# Nanobody replacements against a Chloroflexota sigma-70 region 4 protein

The target is an RNA polymerase sigma factor 70 region 4 type 2 domain-containing protein from a Chloroflexota bacterium: MKAAVADANRSAIEALYRTHGDRIWRAAWAFAHDPDVASDAVAEAFAQALARGDAIPSPAAWIWRAVFRIAGGMLQERRRLVRLSHGGSYEMTEVDQELVWALQRLPPHQRATLILFYYADRPINEIADILQSSSIAVRVNLSRGRKRLRLILENRCD

The starting binder is a 124-residue nanobody (VHH): QVQLQQSGGGLVQAGGSLRLSCAASGRTSGIIGVGWFRQAPGKEREFVGGIIVIVDKTTYADSVRGRFTISRDDAKATVYLQMNSLKPEDTAVYYCATPGFFGSPRRQSSYDIWGQGTQVTVSS

Backbone model:
């Protein structure tokens, strides 16, 4: 009984990785702007899901929550250490990745909300569950995030 | 989930103007932008211009800058390409498309959903 549930859970998690792993990685990268943080967060999230002995009712939502929680923690620790060094950032051309550049200037909750809504194509109620928030707060963060992005992009000289 | 329906186009003399339309339907709230591409006979599809609609920022290929203008009507979920001072070398099938979130606006591979195309022919 328990072995059959664990096997079904493993199969579901492995299928999710195969079908959505690249998309989840790209979202984590956009959030953290650090490919090592993104890779580590995705790998750790899937390892945690595979280690569970019971079924996960909503595997996609669970993985999205785990990835953003882990990436958020890693990013916060990295920023604390990196503040003493201004040369540690990943470089991108503004022409090719302008929206990603602007996202890094948003508060983390607004950044995550925009990525989950526009890139990951998650419905507002699922984003609320992923970010442990409310549907109202998600809508507010979408509105504020778009407004701040517009200001950031409009205030650029080039 | 999103569909793009194009309209406009046709035959015009050099120096003339046309306006192309790209109307979105389906889950339009998730659209972050629209790009315009064109493909002349025997040529590769090339970028013309694009707009990031959520922040109202446009960009254009050098060959059309100053002659083409992108605008939008949010109530109709429609983006327009106004083409002025048309030249015979502007003759092509024009496509609108909606980009992926992280793609380069100038790169065709960054676009997930495409309109059906419309012919523009500019005679001398």
């Amino acid at each position: 009984m328990k072995a059959a549930v664990a096997d079904a859970n493993r199969s579901a998690i492995e299928a999710l990785y195969r079908t959505h792993g690249d998309r989840i990685w790209r979202a984590a990268w956009a959030f953290a702007h650090d490919p090592d943080v993104a890779s580590d967060a995705v790998a750790e999230a899937f390892a945690q899901a595979l280690a569970r002995g019971d079924a996960i009712p909503s595997p996609a939502a669970w993985i999205w929550r785990a990835v953003f929680r882990i990436a958020g923690g890693m990013l916060q620790e990295r920023r604390r250490l990196v503040r003493l060094s201004h040369g540690g950032s990943y470089e991108m051309t503004e022409v090719d990745q302008e929206l990603v550049w602007a996202l890094q200037r948003l508060p983390p909750h607004q950044r995550a909300t925009l990525i989950l809504f526009y890139y990951a194509d998650r419905p507002i109620n699922e984003i609320a569950d992923i970010l442990q928030s409310s549907s109202i707060a998600v809508r507010v963060n979408l509105s504020r995030g778009r407004k701040r992005l517009r200001l950031i992009l409009e205030n650029r000289c080039d | 989930q999103v569909q793009l329906q194009q309209s406009g186009g046709g035959l015009v003399q050099a120096g003339g103007s046309l306006r192309l339309s790209c109307a979105a339907s389906g889950r339009t709230s998730g659209i972050i932008g629209v790009g315009w591409f064109r493909q002349a006979p025997g040529k590769e599809r090339e970028f013309v211009g694009g707009i990031i609609v959520i922040v109202d920022k446009t960009t254009y290929a050098d060959s059309v800058r100053g002659r083409f203008t992108i605008s939008r009507d949010d109530a109709k979920a429609t983006v327009y390409l106004q083409m002025n001072s048309l030249k015979p070398e502007d003759t092509a099938v024009y496509y609108c498309a909606t980009p992926g979130f992280f793609g380069s606006p100038r790169r065709q591979s960054s676009y997930d959903i495409w309109g059906q195309g419309t012919q523009v022919t500019v005679s001398s």

The site is mostly helical. Its nonpolar surface includes target residues A30, L99, V100, L103, Y118, Y119, L149 and L153, alongside the charged R26, D96, E98, D121 and R150. The starting binder engages it mainly through CDR2 and CDR3. Numbering is sequential along each chain, not by an antibody scheme.

All structures and binding effects here are computed; none is measured. Each round modifies the parent sequence, meaning the best design so far.

## Round 1: I to L at position 32, G to D at position 100

In the binder, I32 of CDR1 only grazes target L99 and Y118, and G100 of CDR3 has no stable contact. What the pair does is boost predicted binding, and both replacements are kept.

L32 rests against target Y118, D100 forms a salt bridge with target R26, and CDR1 gains hydrogen bonds. Better packing, charge pairing or both could be responsible.

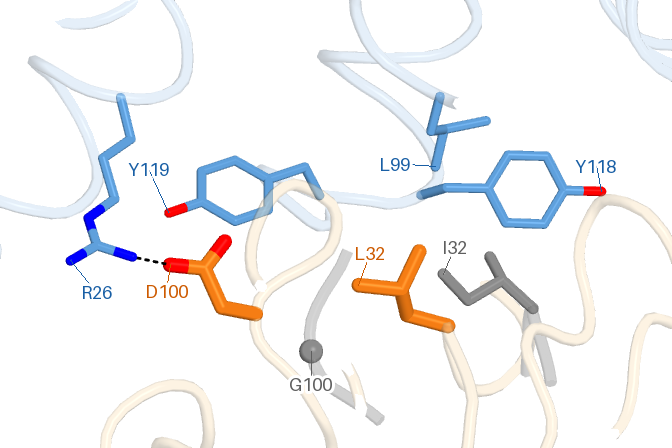
I to L at position 32 and G to D at position 100, with old side chains gray, new ones orange, and target R26, L99, Y118 and Y119 blue. Dashes in these pictures mark polar contacts in a single prediction; the text follows the consensus of the predictions, so the two can differ.

## Round 2: L to M at position 32

Binder L32 lies against target Y118. Methionine leaves predicted binding essentially unchanged, so leucine stays. M32 meets the same ring, suggesting that either nonpolar side chain suits it.

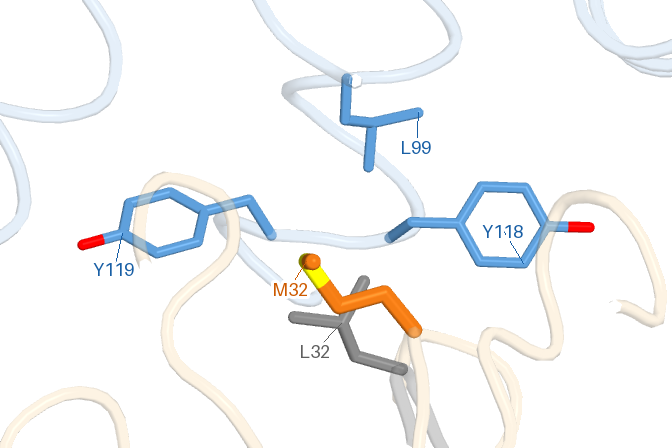
L to M at position 32, with target L99, Y118 and Y119.

## Round 3: P to L at position 105

Binder P105, in CDR3, has no consistent target partner. The binder with leucine is predicted to roughly match the parent sequence, which is retained. L105 finds no partner either, probably explaining the lack of effect.

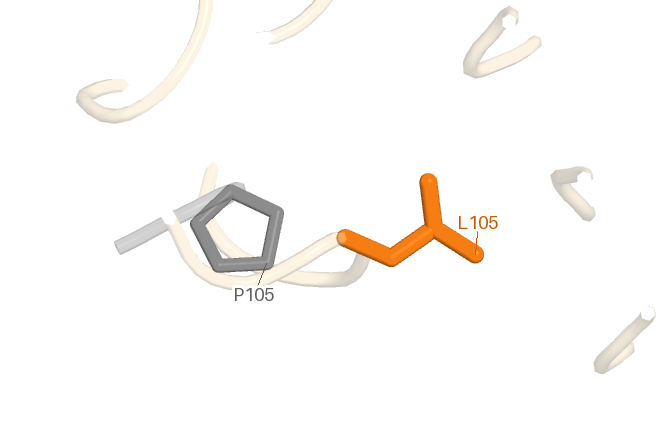
P to L at position 105, with no target residue near enough to draw.

## Round 4: D to N at position 56, K to L at position 57

In CDR2, D56 has no stable contact, while K57 forms a salt bridge with target E98. In this binder, the two replacements boost predicted binding, and both are carried forward.

The binder shifts its pose. L57 lies against target L153 and E154, and the N56 backbone hydrogen-bonds to target R150. Nonpolar packing may be worth more than the lost salt bridge, although neither replacement is tested alone.

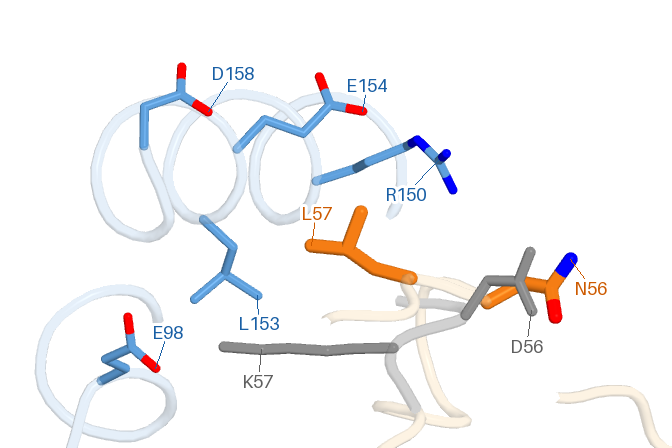
K to L at position 57 and D to N at position 56, with target E98, R150, L153 and E154.

## Round 5: G to D at position 30, I to L at position 52

The binder's G30 backbone hydrogen-bonds to target R23, and its I52 contacts target L99. In the prediction, the pair appears to impair binding severely, and it is dropped.

D30 only brushes target R23, and L52 scarcely reaches target L153. Both positions lose their earlier hold, so either could account for the decline.

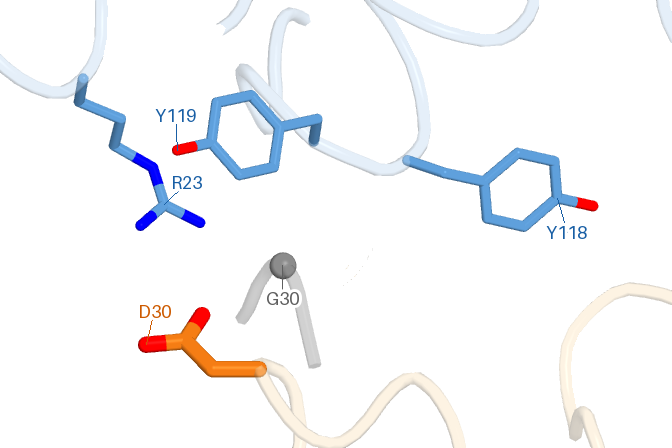
G to D at position 30, with target R23, Y118 and Y119.

## Round 6: F to Y at position 102

Binder F102 sits among target A30, L99, V100, L103, I115 and Y119. The computed effect of tyrosine on binding is unfavorable, so phenylalanine stays.

Y102 adds backbone hydrogen bonds with target L99 and V100 but loses target A30. Its hydroxyl is probably costly to bury in such nonpolar surroundings.

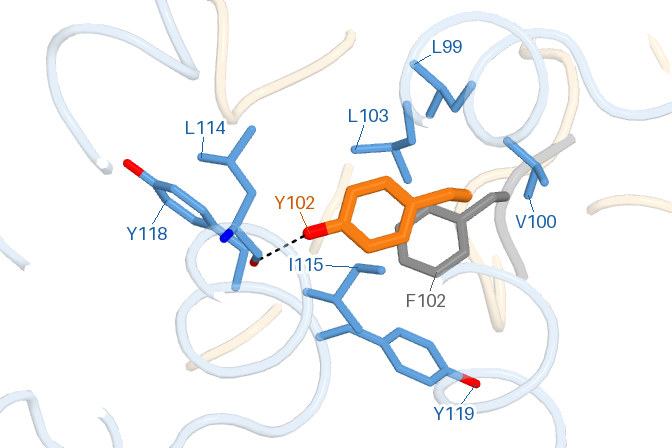
F to Y at position 102, with target L99, V100, L103, I115 and Y119.

## Round 7: G to L at position 33

Binder G33, in CDR1, makes no lasting target contact. What leucine does here is greatly boost predicted binding, and it joins the parent sequence.

L33 makes no lasting contact either, so direct interaction does not explain the gain. Elsewhere, binder I52, I54 and F101 pick up target L153, L149 and Q97, respectively. Leucine may support the binding loops from within, or restrict a backbone that glycine leaves flexible.

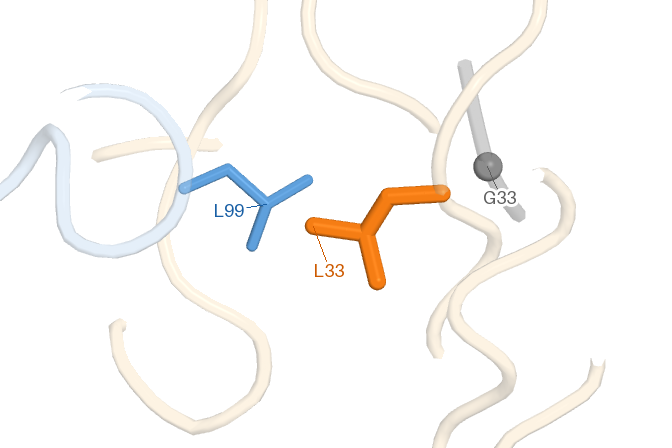
G to L at position 33, with target L99.

## Round 8: V to L at position 55, F to V at position 101

Binder V55 contacts target R146, L149 and R150, while binder F101 spans target R26, W29, A30, Q97, V100 and Y119. The pair sharply weakens predicted binding and is not kept.

L55 retains its neighbors but loses a backbone hydrogen bond to target R150. V101 reaches only target R26. Losing the broad aromatic ring is a likely cause, though position 55 may contribute.

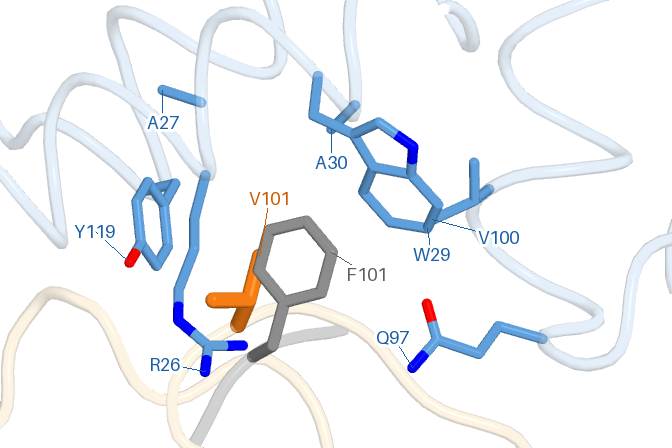
F to V at position 101, with target R26, W29, A30, Q97, V100 and Y119.

## Round 9: R to W at position 27, G to Y at position 103

Binder R27 sits near the like-charged target R23, and the binder's G103 backbone hydrogen-bonds to target Q97, E98 and L99. The binder with both replacements is predicted to fall far short of the parent sequence and is discarded.

W27 finds no stable partner. Y103 hydrogen-bonds to target R26, but its backbone bonds vanish, as do bonds from binder S104 to target D96. That disruption probably outweighs any relief of charge repulsion.

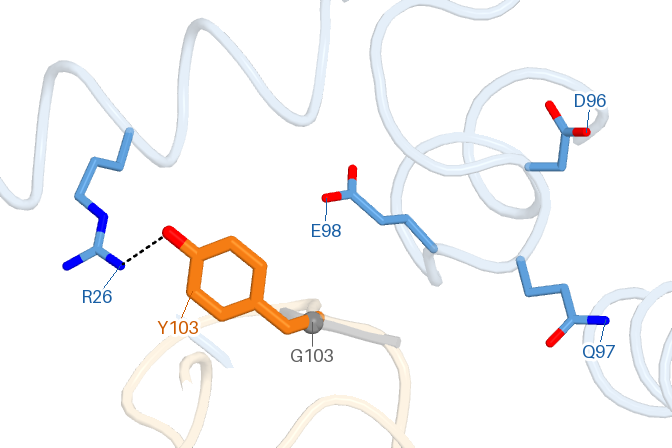
G to Y at position 103, with target R26, D96, Q97 and E98.

## Round 10: N to D at position 56, R to K at position 107

The binder's N56 backbone hydrogen-bonds to target R150, and its R107 touches target V95. In this binder, the pair does not appreciably alter predicted binding, and the parent sequence stands.

D56 and K107 preserve both interactions, plausibly because one uses the backbone and the other suits either long side chain.

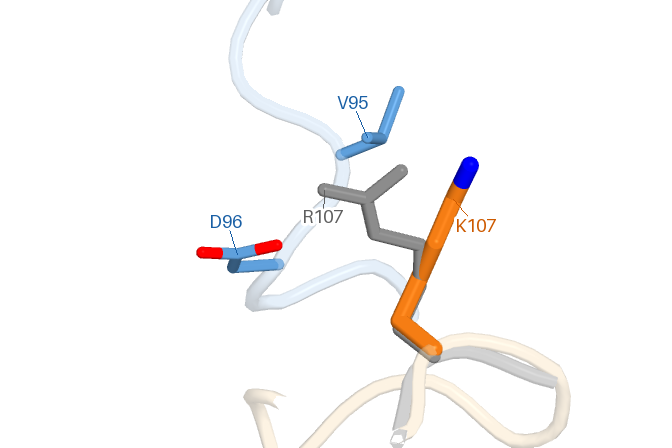
R to K at position 107, with target V95 and D96.

## Round 11: L to M at position 32, L to R at position 57

Binder L32 contacts target Y118 and Y119, and binder L57 contacts target L153 and E154. The pair appears to impair modelled binding and is set aside.

M32 and R57 keep the same partners, so the contacts offer little explanation. Because methionine alone is neutral in round 2, suspicion falls on placing a charged arginine against target L153.

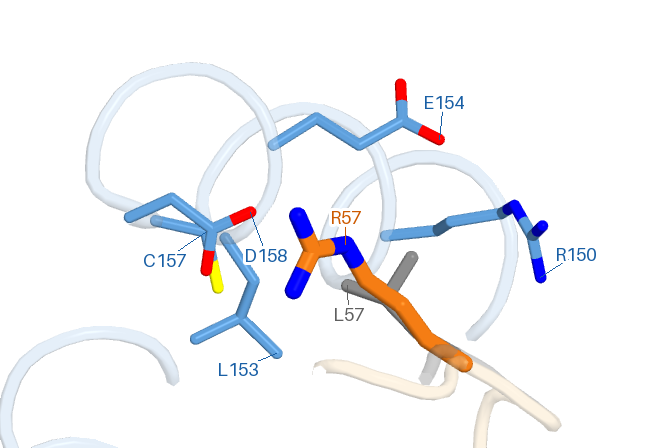
L to R at position 57, with target R150, L153 and E154.

## Round 12: V to R at position 55

Binder V55 nestles among target R146, L149 and R150. The predicted effect of arginine on binding is strongly unfavorable, so valine stays.

The variant cannot be placed reliably on the target, leaving its contacts unknown. A long, positive side chain would plausibly be crowded and repelled by the target arginines.

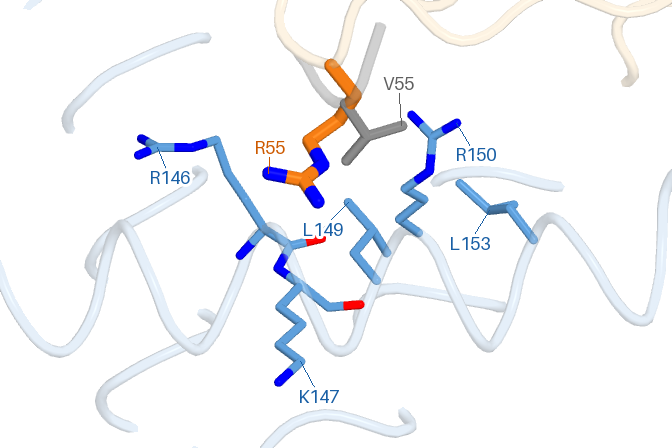
V to R at position 55, overlaid on the earlier design's pose, with target R146, K147, L149 and R150.

## Round 13: G to M at position 103

Binder G103 hydrogen-bonds through its backbone to target Q97, E98 and L99. What methionine does is reduce predicted binding steeply, and glycine is retained.

M103 only skims target D96 and L99, and binder S104 also loses hydrogen bonds. Together with round 9, this suggests that a bulky side chain prevents the two backbones from approaching closely.

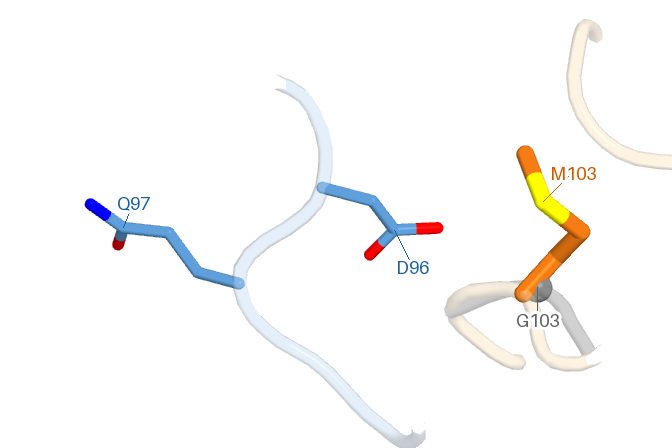
G to M at position 103, with target D96 and Q97.

## Round 14: I to L at position 54, N to D at position 56

Binder I54 touches target Y118 and L149, and the binder's N56 backbone bonds to target R150. The pair leaves predicted binding about the same and is not adopted. L54 and D56 reproduce those contacts, consistent with their similar sizes to the residues they replace.

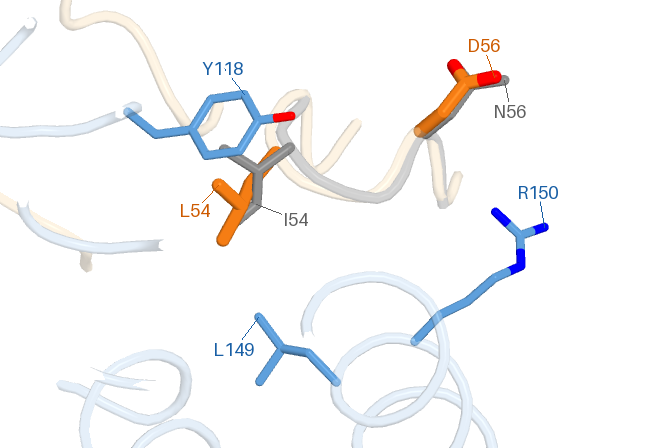
I to L at position 54 and N to D at position 56, with target Y118, L149 and R150.

## Round 15: L to E at position 57, P to Y at position 105

Binder L57 rests on target L153 and E154, and binder P105 now contacts target E98 and L99. The binder with both replacements is predicted to underperform the parent sequence by a wide margin and is dropped.

E57 gains a salt bridge to target R150 but leaves target L153 and sits near the negative E154. Y105 loses target L99, and binder G103 loses backbone bonds. Repulsion, lost packing and a disturbed CDR3 may all contribute.

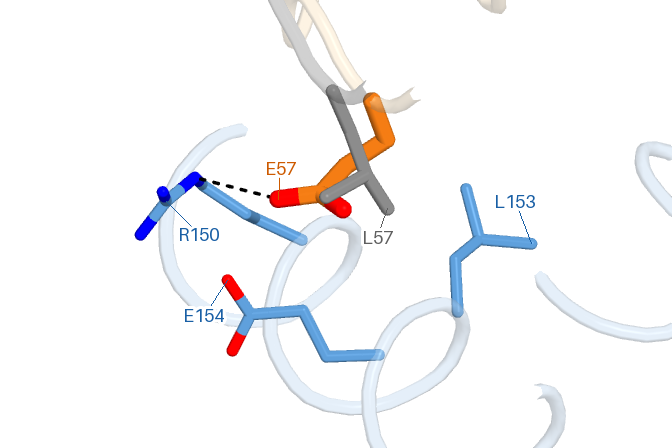
L to E at position 57, with target R150, L153 and E154.

## Round 16: I to L at position 54

Binder I54 contacts target Y118 and L149. In this binder, leucine does not noticeably alter predicted binding, so isoleucine stays. L54 holds only target Y118 here, suggesting that its contact with target L149 is dispensable.

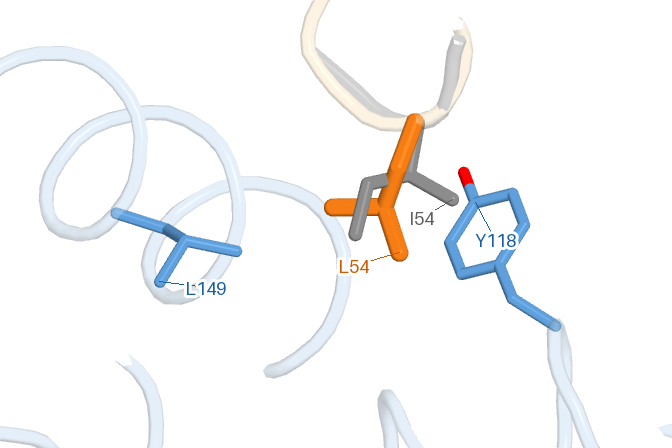
I to L at position 54, with target Y118 and L149.

## Round 17: N to D at position 56, L to I at position 57

The binder's N56 backbone bonds to target R150, and its L57 meets target L153 and E154. The pair appears to impair computed binding and is not kept.

D56 and I57 preserve these contacts, and I57 adds target R150, but binder I52, P105 and S110 lose packing. Since D56 seems tolerated in rounds 10 and 14, isoleucine's branching near the backbone is the likelier cause.

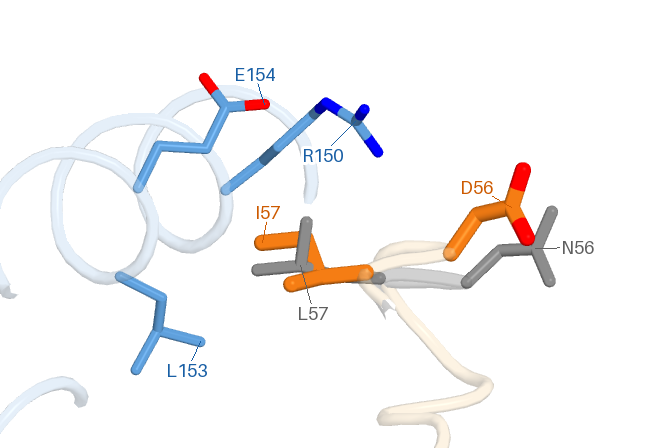
L to I at position 57 and N to D at position 56, with target R150, L153 and E154.

## Round 18: G to E at position 30, I to V at position 52

Binder G30 lightly touches target R23 and Y118, and binder I52 bridges target L99 and L153. The predicted effect of the pair on binding is about neutral, and the parent sequence stands.

E30 forms a salt bridge with target R23, while V52 keeps both partners. The bridge may add little, or the smaller valine may offset it.

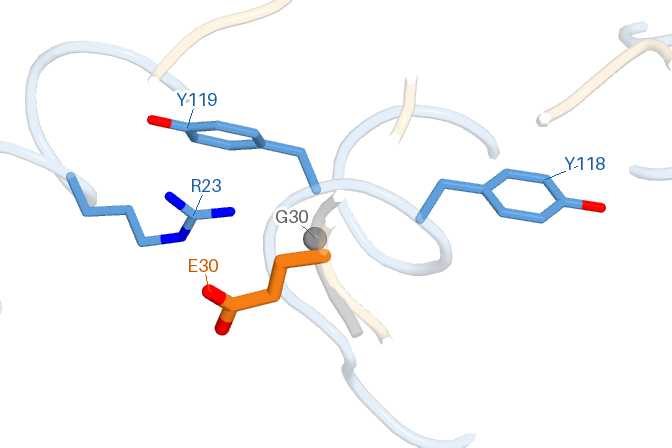
G to E at position 30, with target R23, Y118 and Y119.

## The resulting design

The best design comes from round 7 and is predicted to bind far better than the start, with a confidently modelled interface. It carries I to L at position 32, G to L at position 33, D to N at position 56, K to L at position 57 and G to D at position 100.

Final sequence: QVQLQQSGGGLVQAGGSLRLSCAASGRTSGILLVGWFRQAPGKEREFVGGIIVIVNLTTYADSVRGRFTISRDDAKATVYLQMNSLKPEDTAVYYCATPDFFGSPRRQSSYDIWGQGTQVTVSS

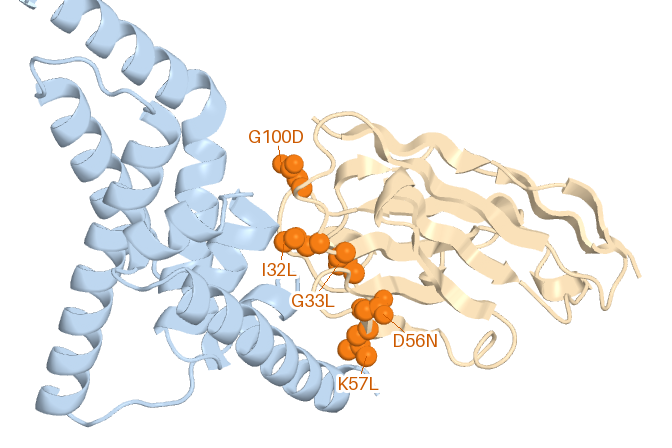
The final complex, with the target pale blue, the binder pale orange, and side chains that differ from the start as orange spheres.

## What this target wants from a binder

In CDR3, the predictions favor phenylalanines at positions 101 and 102, covering the nonpolar surface around target A30, V100 and Y119. Glycine at 103 appears to let it and binder S104 hydrogen-bond along target residues 95 to 99. Binder D100 complements target R26, although its benefit is not isolated.

In CDR2, they favor aliphatic side chains: I52, I or L at 54, V55 and L57, facing target L99, Y118, L149 and L153. In CDR1, they favor L or M at 32 against the target tyrosines, and leucine over glycine at 33, probably for indirect support. Position 56 bonds through its backbone and seems to accept N or D.

The predictions argue against bulk at binder position 103, tyrosine at 102 and arginine at 55. Paired replacements also caution against shrinking F101, combining D30 with L52, or placing a charge or isoleucine at 57. A new salt bridge does not guarantee better predicted binding, so the nonpolar fit and the CDR3 backbone bonds are the features to preserve first.